# Substitutions in a nanobody against an Acinetobacter tetratricopeptide repeat protein

The target was a tetratricopeptide repeat protein from Acinetobacter.

Target sequence: MNLEEANNFFKQALEAKQNNQIDKAIELLSQIKKSSDDLKKVYARAQFNLGFLLKKQNRLVEAEEAYKNVLREDRAETYASAQLNLGNILDDLKRFEEAEEAYKKVLREDSADSYASAQLNLGNILDDLKRFEEAVILAKVMDTLSL

Starting nanobody, numbered sequentially along its chain: QVQLVESGGGLVQAGDSLRLSCAASGRTPQPFVVAWFRQAPGKEREFVAAINLVRGITYYADSVRGRFTISKDNAKNTVNLRMNSLKSEDTAIYYCAAVTFLLEDSPKSESSYIYWGQGTQVTVSS

Computed backbone of the complex, before any changes:
């Protein structure tokens, strides 16, 4: 698959997505591989859109894998969006420390817009982690007081 | 678990104005884009308006341009749709939709949005 063919598959996938043909869009996006350097950017975009569609189908494990396939060196702006969405999935699954790590990977130079959103979401995660830590401490205090 | 809650729907007369509001309930990641869609009886759901909350850019369907205004209400932390000069063809269920990342797709496409509200009925009588 050369760049022209990969771009055509990506365009068809977006058209299928817009027409609510989600299974067709997923199939088309899955065929785009990172087989050469000139495919890195379209592959990153394909994996991001694949993760988005898998999330819409509630296939969260597969969505997580697709977002993790998006690398900063391949397309920094897409990487920022992928890490932001990965953090959101992990937050929904109550995997707060992993969500924190995903949000922290979004840098201002990747995308100022995604960075702003990641910082707000990170604040919410840290509040949840603080509440968990407080609950653990309280449980330990109650254990030590029961004789 | 982002949940969007619409409010402000109801029964009004043609020529009246109405304001719809969209608020996130519970613990919610910050949206990048918020949109309103509507579905009239026997028709497919259609785009009405959208706002990119990071850049402040707004988008409108041709059928509502000049009559409807989408905006962020900072005091109430809601995204509002002010609907002026209402017509009977504006009768529909109005849905709030959102996405929490930078869009690569058109903000006018419903396939661009992940989170959806339950909808609020707007009925415009002649």
């Amino acid at each position: 698959m050369n760049l022209e063919e990969a771009n055509n598959f990506f365009k068809q996938a977006l058209e299928a997505k817009q027409n609510n043909q989600i299974d067709k869009a997923i199939e088309l996006l899955s065929q785009i591989k990172k087989s050469s350097d000139d495919l890195k950017k379209v592959y990153a975009r394909a994996q991001f859109n694949l993760g988005f569609l898998l999330k819409k189908q509630n296939r969260l494990v597969e969505a997580e894998e697709a977002y993790k396939n998006v690398l900063r060196e391949d397309r920094a702006e897409t990487y920022a969006s992928a890490q932001l969405n990965l953090g959101n999935i992990l937050d929904d699954l109550k995997r707060f420390e992993e969500a924190e790590e995903a949000y922290k990977k979004v840098l201002r130079e990747d995308s100022a817009d995604s960075y702003a959103s990641a910082q707000l979401n990170l604040g919410n995660i840290l509040d949840d982690l603080k509440r968990f830590e407080e609950a653990v401490i309280l449980a330990k205090v109650m254990d030590t007081l029961s004789l | 678990q982002v949940q969007l809650v619409e409010s402000g729907g109801g029964l009004v007369q043609a020529g009246d104005s109405l304001r719809l509001s969209c608020a996130a309930s519970g613990r919610t990641p910050q949206p990048f884009v918020v949109a309103w869609f509507r579905q009239a009886p026997g028709k497919e759901r259609e785009f009405v308006a959208a706002i990119n909350l990071v850049r402040g850019i707004t988008y409108y369907a041709d059928s509502v341009r000049g009559r409807f205004t989408i905006s962020k209400d900072n005091a109430k932390n809601t995204v509002n749709l002010r609907m002026n000069s209402l017509k009977s063809e504006d009768t529909a269920i109005y849905y709030c939709a959102a996405v929490t990342f930078l869009l690569e797709d058109s903000p006018k496409s419903e396939s661009s949005y992940i989170y959806w509200g339950q909808g609020t009925q707007v009925t415009v009588s002649s």

Every structure and binding outcome here was predicted by computation, not measured.

## The CDR3 loop

The first round changed the binder's serine 111 to threonine. The serine hydrogen-bonded to the backbone of target Lys17. With threonine, the binder may well have bound just as before. The hydrogen bond survived, and a new contact with target Asn20 apparently added little.

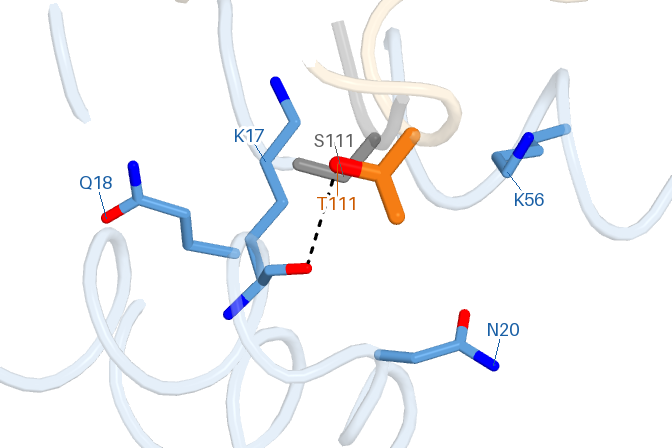
Serine 111 (gray) to threonine (orange), with target Lys17, Gln18, Asn20 and Lys56 in blue. Each close-up shows one of several predicted models, with close polar atoms joined by dashes; only those that persist from model to model count as bonds in the text.

Next came phenylalanine 101 to tyrosine, at a ring resting against target Phe48, Ser81 and Leu84. In the model, this appeared to leave binding unaffected. Tyrosine contacted target Phe48, Phe52, Leu84 and Asn85, so either aromatic ring seemed to suit this surface.

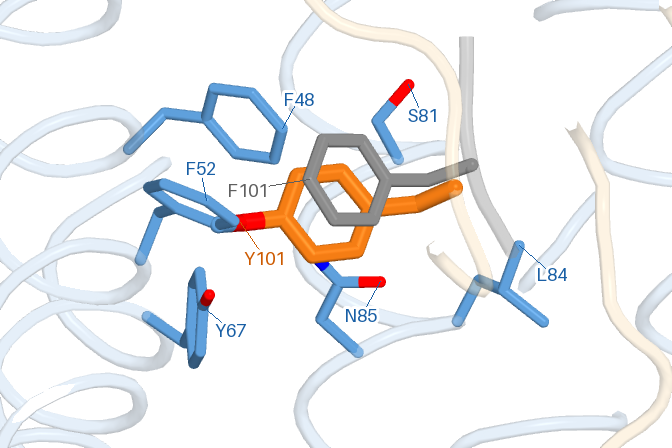
Phenylalanine 101 to tyrosine, with target Phe48, Phe52, Leu84 and Asn85.

Leucine 102 to alanine replaced a side chain with no consistent target contact. The modeled complex suggested much tighter binding, and this variant became the current lead. Alanine nestled against target Ser81, and its backbone hydrogen-bonded to target Asn85. Binder Phe32 and Phe101 also reached target Leu84 and Lys55, respectively, while binder Thr100 now bonded to target Asn88 through its backbone. Removing bulk probably let the loop settle closer.

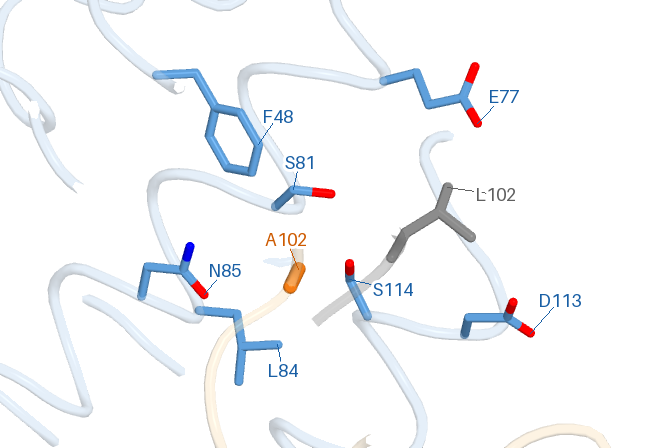
Leucine 102 to alanine, with target Phe48, Ser81, Leu84 and Asn85.

## CDR1 and the far end of CDR3

The following round examined glutamine 30 to arginine in CDR1. The glutamine lay against target Leu120, with its backbone hydrogen-bonded to target Asn121. Predicted binding was unaffected. Arginine kept both contacts but found no partner for its charge.

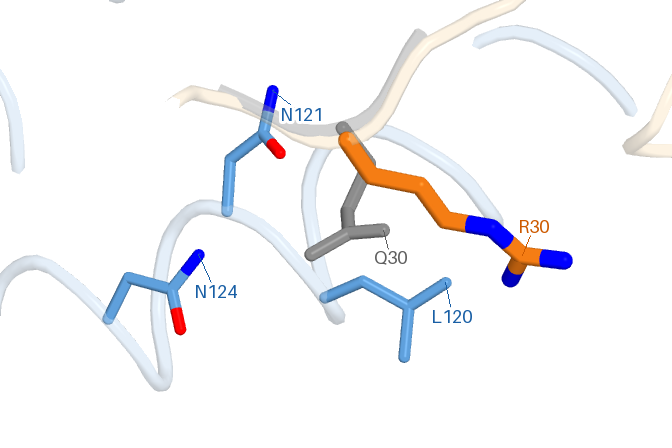
Glutamine 30 to arginine, with target Leu120, Asn121 and Asn124.

Arginine 27 to tryptophan replaced a CDR1 residue that formed salt bridges with target Asp91 and Asp128. All told, the variant was predicted to bind far more weakly. It had no reliable docked position, so its contacts could not be read, but an uncharged ring plausibly made a poor partner for these aspartates.

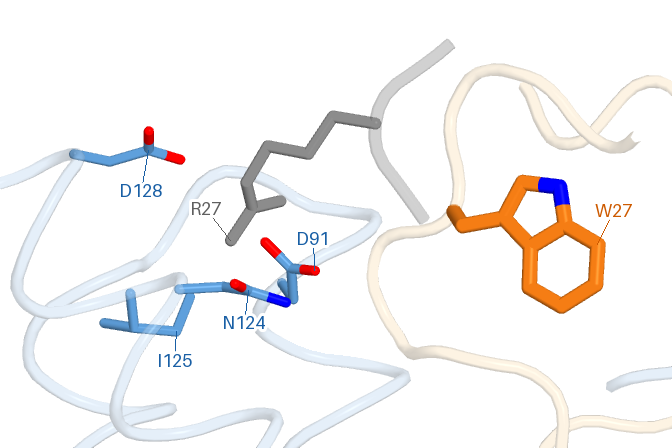
Arginine 27 to tryptophan, overlaid on the lead's pose, with target Asp91, Asn124 and Asp128.

Tyrosine 113 to lysine and isoleucine 114 to methionine came together in CDR3. The tyrosine's backbone hydrogen-bonded to target Lys56, and the isoleucine leaned on target Phe52, Lys55 and Lys56. For this pair, computed binding was much lower. The complex could not be placed with confidence. Adding a positive charge near two target lysines may have hurt, but this round could not separate the substitutions.

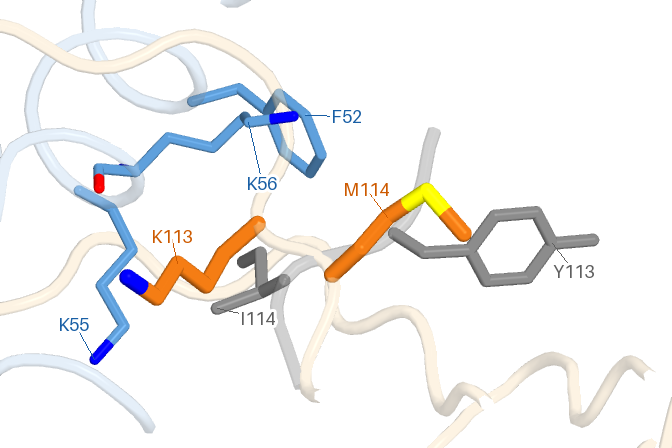
Tyrosine 113 to lysine and isoleucine 114 to methionine, overlaid on the lead's pose, with target Phe52, Lys55 and Lys56.

Back in CDR1, phenylalanine 32 to tyrosine altered a ring touching target Leu84, Asp113 and Ser117. The binder was expected to hold the target about as avidly as before. Tyrosine lost the Asp113 contact but kept the other two, which apparently sufficed.

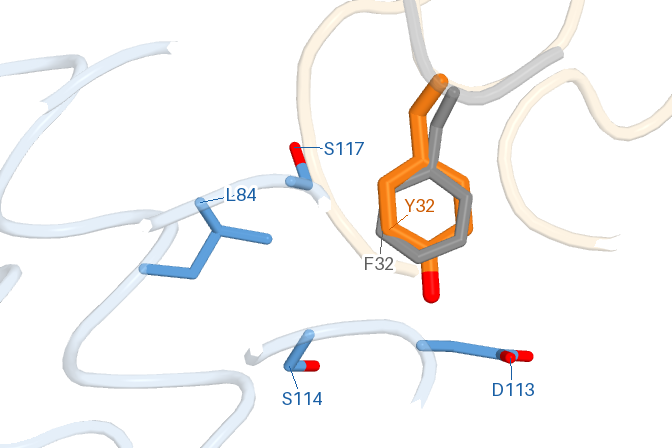
Phenylalanine 32 to tyrosine, with target Leu84, Asp113 and Ser117.

Tyrosine 113 to threonine then revisited the residue whose backbone bonded to target Lys56. In the model, this appeared to impair binding severely, and no trustworthy arrangement emerged. A backbone contact did not explain this, since threonine could make it too. Both variants lacking the tyrosine fared badly, so its ring may have supported the shape of CDR3.

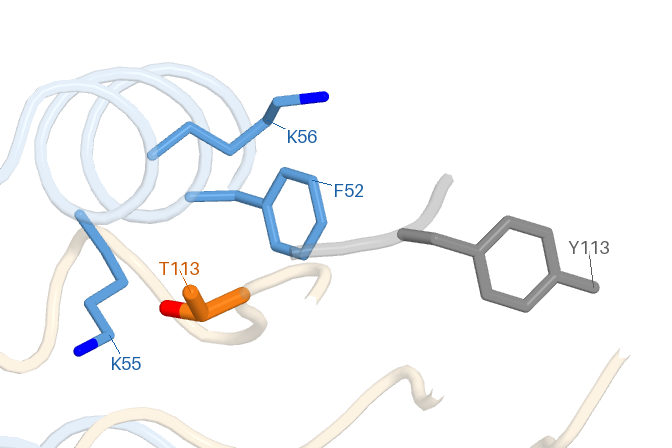
Tyrosine 113 to threonine, overlaid on the lead's pose, with target Phe52, Lys55 and Lys56.

Isoleucine 114 to phenylalanine changed the neighboring side chain, which lay on target Phe52, Lys55 and Lys56. The modeled complex suggested tighter binding, and the substitution joined Ala102 in the current lead. Phenylalanine touched the same residues, but its broad face probably covered the target's ring and the lysines' hydrocarbon stems more fully. Binder Ser111 also exchanged a hydrogen bond with target Lys56 for one with the backbone of target Lys17.

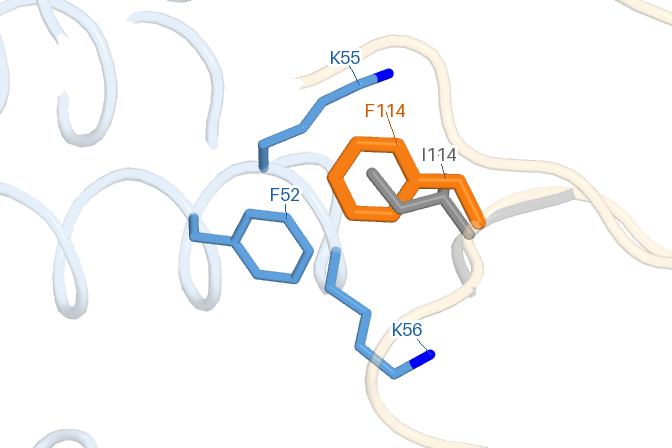
Isoleucine 114 to phenylalanine, with target Phe52, Lys55 and Lys56.

## Charged contacts and the central surface

The next round examined arginine 55 to serine in CDR2 with serine 112 to aspartate in CDR3. The arginine formed a salt bridge with target Asp113, whereas the serine only grazed target Phe52. Predicted binding was enhanced, and both substitutions entered the current lead.

Ser55 merely brushed target Asp113, while binder Asp112 took over from binder Asp105 in a salt bridge with target Lys17. Binder Arg27 switched from target Asp91 to Asp127, retaining Asp128. The new pairing with Lys17 may have been better placed, but neither substitution was tested alone.

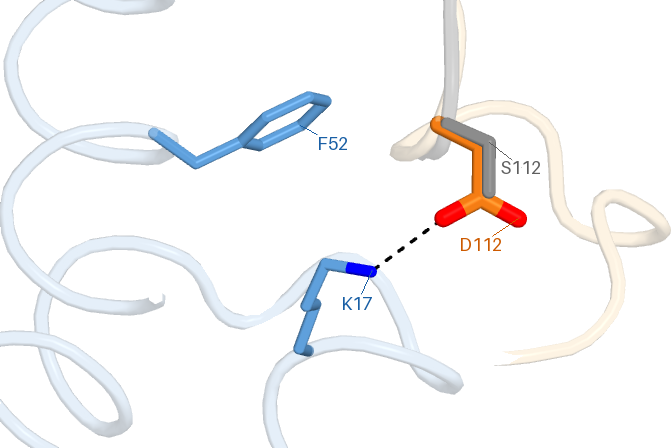
Serine 112 to aspartate, with target Lys17 and Phe52.

Glutamine 30 to serine shortened a residue that now engaged the target only through its backbone bond to Asn121. Overall, the variant was predicted to bind no differently. That bond persisted, as it had with arginine, suggesting that the side chain mattered little. Binder Arg27 traded target Asp127 for Asp91 at no evident cost.

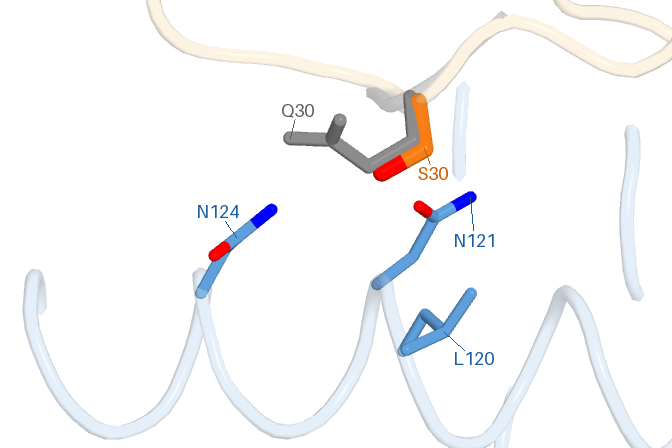
Glutamine 30 to serine, with target Leu120, Asn121 and Asn124.

Proline 29 to phenylalanine was combined with phenylalanine 32 to proline. The original proline touched target Asn88, and the original ring touched target Leu84, Asp113 and Ser117. For this combination, modeled binding was lower. Phe29 reached target Asp91 and Asn121, but Pro32 only skimmed target Ser117, and binder Gln30 lost its backbone bond. Relocating a rigid proline may have reshaped CDR1, though lost ring packing could also have been responsible.

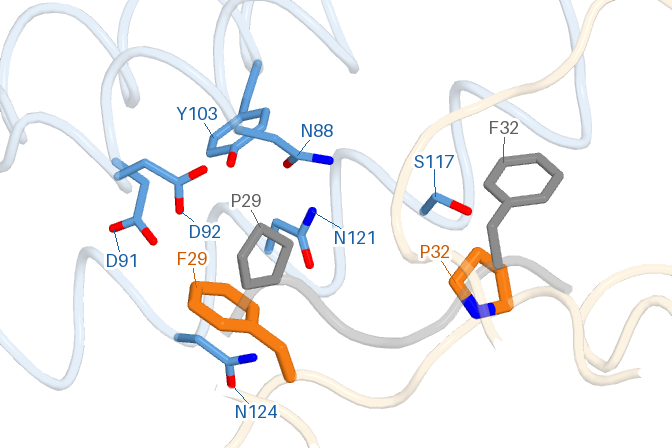
Proline 29 to phenylalanine and phenylalanine 32 to proline, with target Asn88, Asp91, Ser117 and Asn121.

Another round paired asparagine 52 to histidine in CDR2 with phenylalanine 101 to threonine. The asparagine scarcely met target Asp113, while the ring by now contacted target Phe52, Lys55, Tyr67, Asn85, Asn88 and Ile89. With these substitutions, the binder was predicted to bind far less avidly. Histidine made no lasting contact, and threonine retained only target Asn85. Losing the ring was the likelier cause, though it was not isolated.

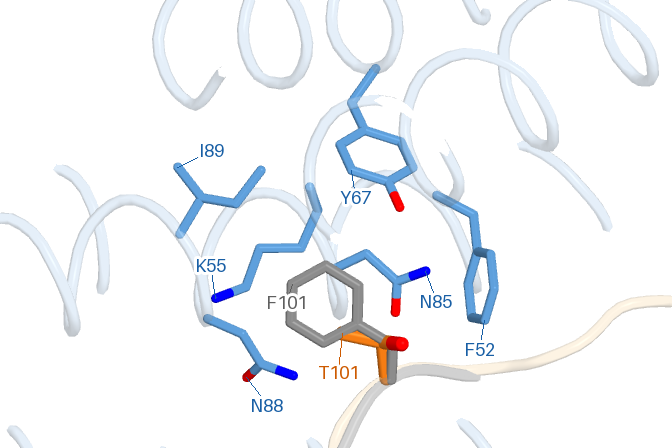
Phenylalanine 101 to threonine, with target Phe52, Lys55, Tyr67, Asn85, Asn88 and Ile89.

Arginine 27 to tyrosine replaced a residue that paired with target Asp127 and Asp128 but also lay near the like-charged target Arg131. In the model, this appeared to impair binding. Tyrosine found no stable contact, so any relief from repulsion seemingly did not repay the lost salt bridges.

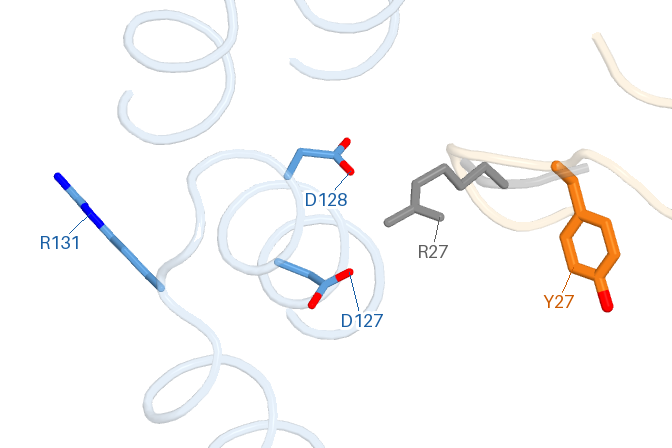
Arginine 27 to tyrosine, with target Asp127, Asp128 and Arg131.

Glutamine 30 to serine returned alongside phenylalanine 114 to valine. The glutamine's backbone bonded to target Asn121, and the ring covered target Phe52, Lys55 and Lys56. The modeled complex suggested much looser binding. Ser30 kept its bond, but valine hardly reached its partners, and a new salt bridge between binder Glu104 and target Arg75 did not compensate. Since Ser30 alone had been neutral, the small valine was probably responsible.

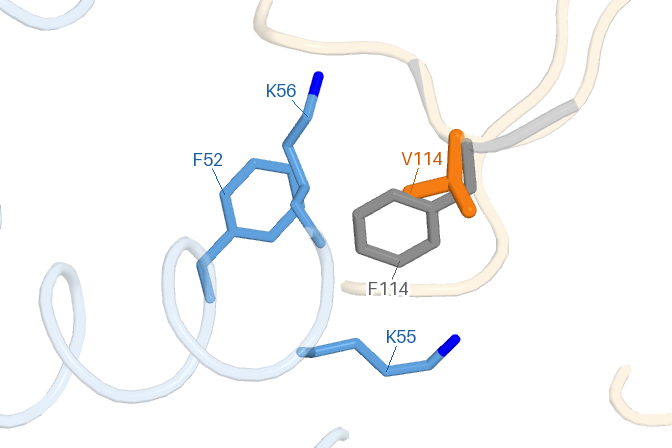
Phenylalanine 114 to valine, with target Phe52, Lys55 and Lys56.

Serine 111 to threonine was examined again, now in the current lead, where the serine touched target Lys17 and bonded to its backbone. Predicted binding was unaffected. Threonine preserved the hydrogen bond and touched target Asn20, Ile22 and Lys56, showing that extra contacts need not improve a prediction.

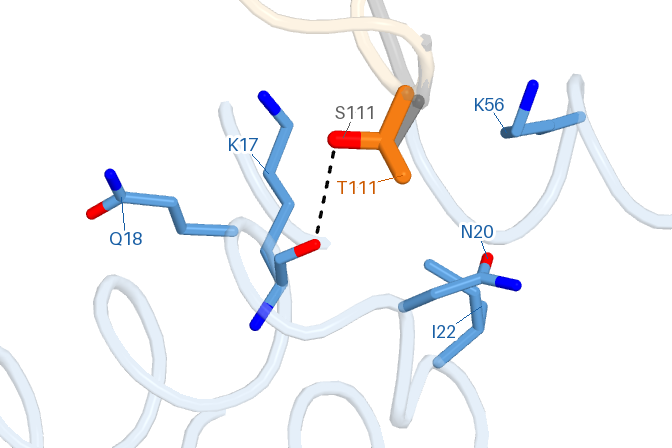
Serine 111 to threonine, with target Lys17, Asn20, Ile22 and Lys56.

Arginine 27 to threonine put a short polar residue in place of the partner of target Asp127 and Asp128. All told, the variant was predicted to bind more weakly. Threonine had no persistent contact. Small and large uncharged replacements had now lost ground, pointing to a need for arginine's charge and reach.

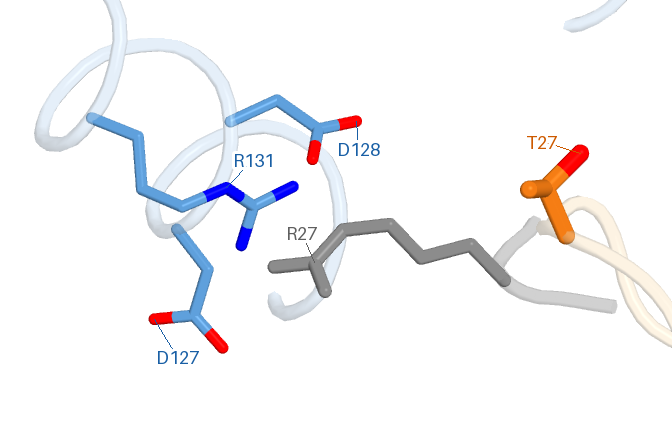
Arginine 27 to threonine, with target Asp127, Asp128 and Arg131.

Threonine 100 to glycine accompanied phenylalanine 101 to isoleucine. The threonine's backbone bonded to target Asn88, and the ring spanned target Phe52, Lys55, Tyr67, Asn85, Asn88 and Ile89. For this pair, computed binding was far lower. Glycine kept the bond, but isoleucine lost target Lys55, Tyr67 and Ile89. Reduced packing, a more flexible loop, or both could have accounted for the decline.

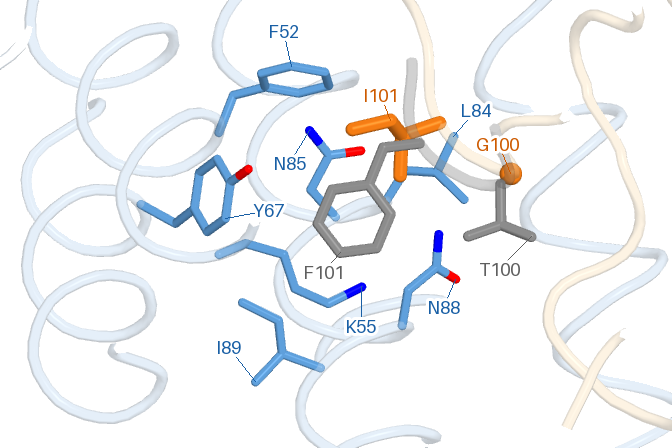
Threonine 100 to glycine and phenylalanine 101 to isoleucine, with target Phe52, Lys55, Tyr67, Asn88 and Ile89.

## The whole interface

The best design carried leucine 102 to alanine, isoleucine 114 to phenylalanine, arginine 55 to serine and serine 112 to aspartate. Its interface was modeled confidently, and it was predicted to bind far better than the starting nanobody.

Final sequence: QVQLVESGGGLVQAGDSLRLSCAASGRTPQPFVVAWFRQAPGKEREFVAAINLVSGITYYADSVRGRFTISKDNAKNTVNLRMNSLKSEDTAIYYCAAVTFALEDSPKSESDYFYWGQGTQVTVSS

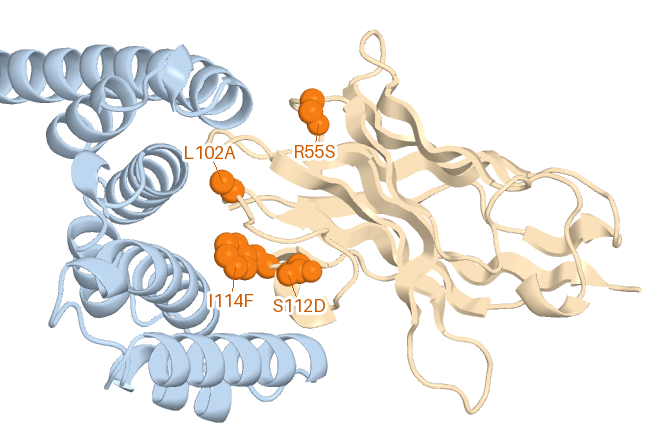
The final complex, with the target pale blue, the binder pale orange and the substituted side chains as orange spheres.

The predictions favored aromatic rings at binder positions 101 and 114, covering the surface around target Phe52 and Lys55. They also favored a small residue at binder position 102, with backbone hydrogen bonds from this stretch of CDR3 to target Asn85 and Asn88.

Around that center, the preferred design placed binder Arg27 against target Asp127 and Asp128, and binder Asp112 against target Lys17, although Asp112 was tested only with Ser55. Binder Glu104 paired with target Arg45 but was never varied. Binder position 30 tolerated quite different side chains, position 111 accepted serine or threonine, and position 32 accepted phenylalanine or tyrosine.

The predictions argued against uncharged residues at binder position 27, replacing binder Tyr113, and shrinking the side chain at 114. With less certainty, because substitutions came in pairs, they also disfavored removing the ring at 101 or moving the CDR1 proline from 29 to 32.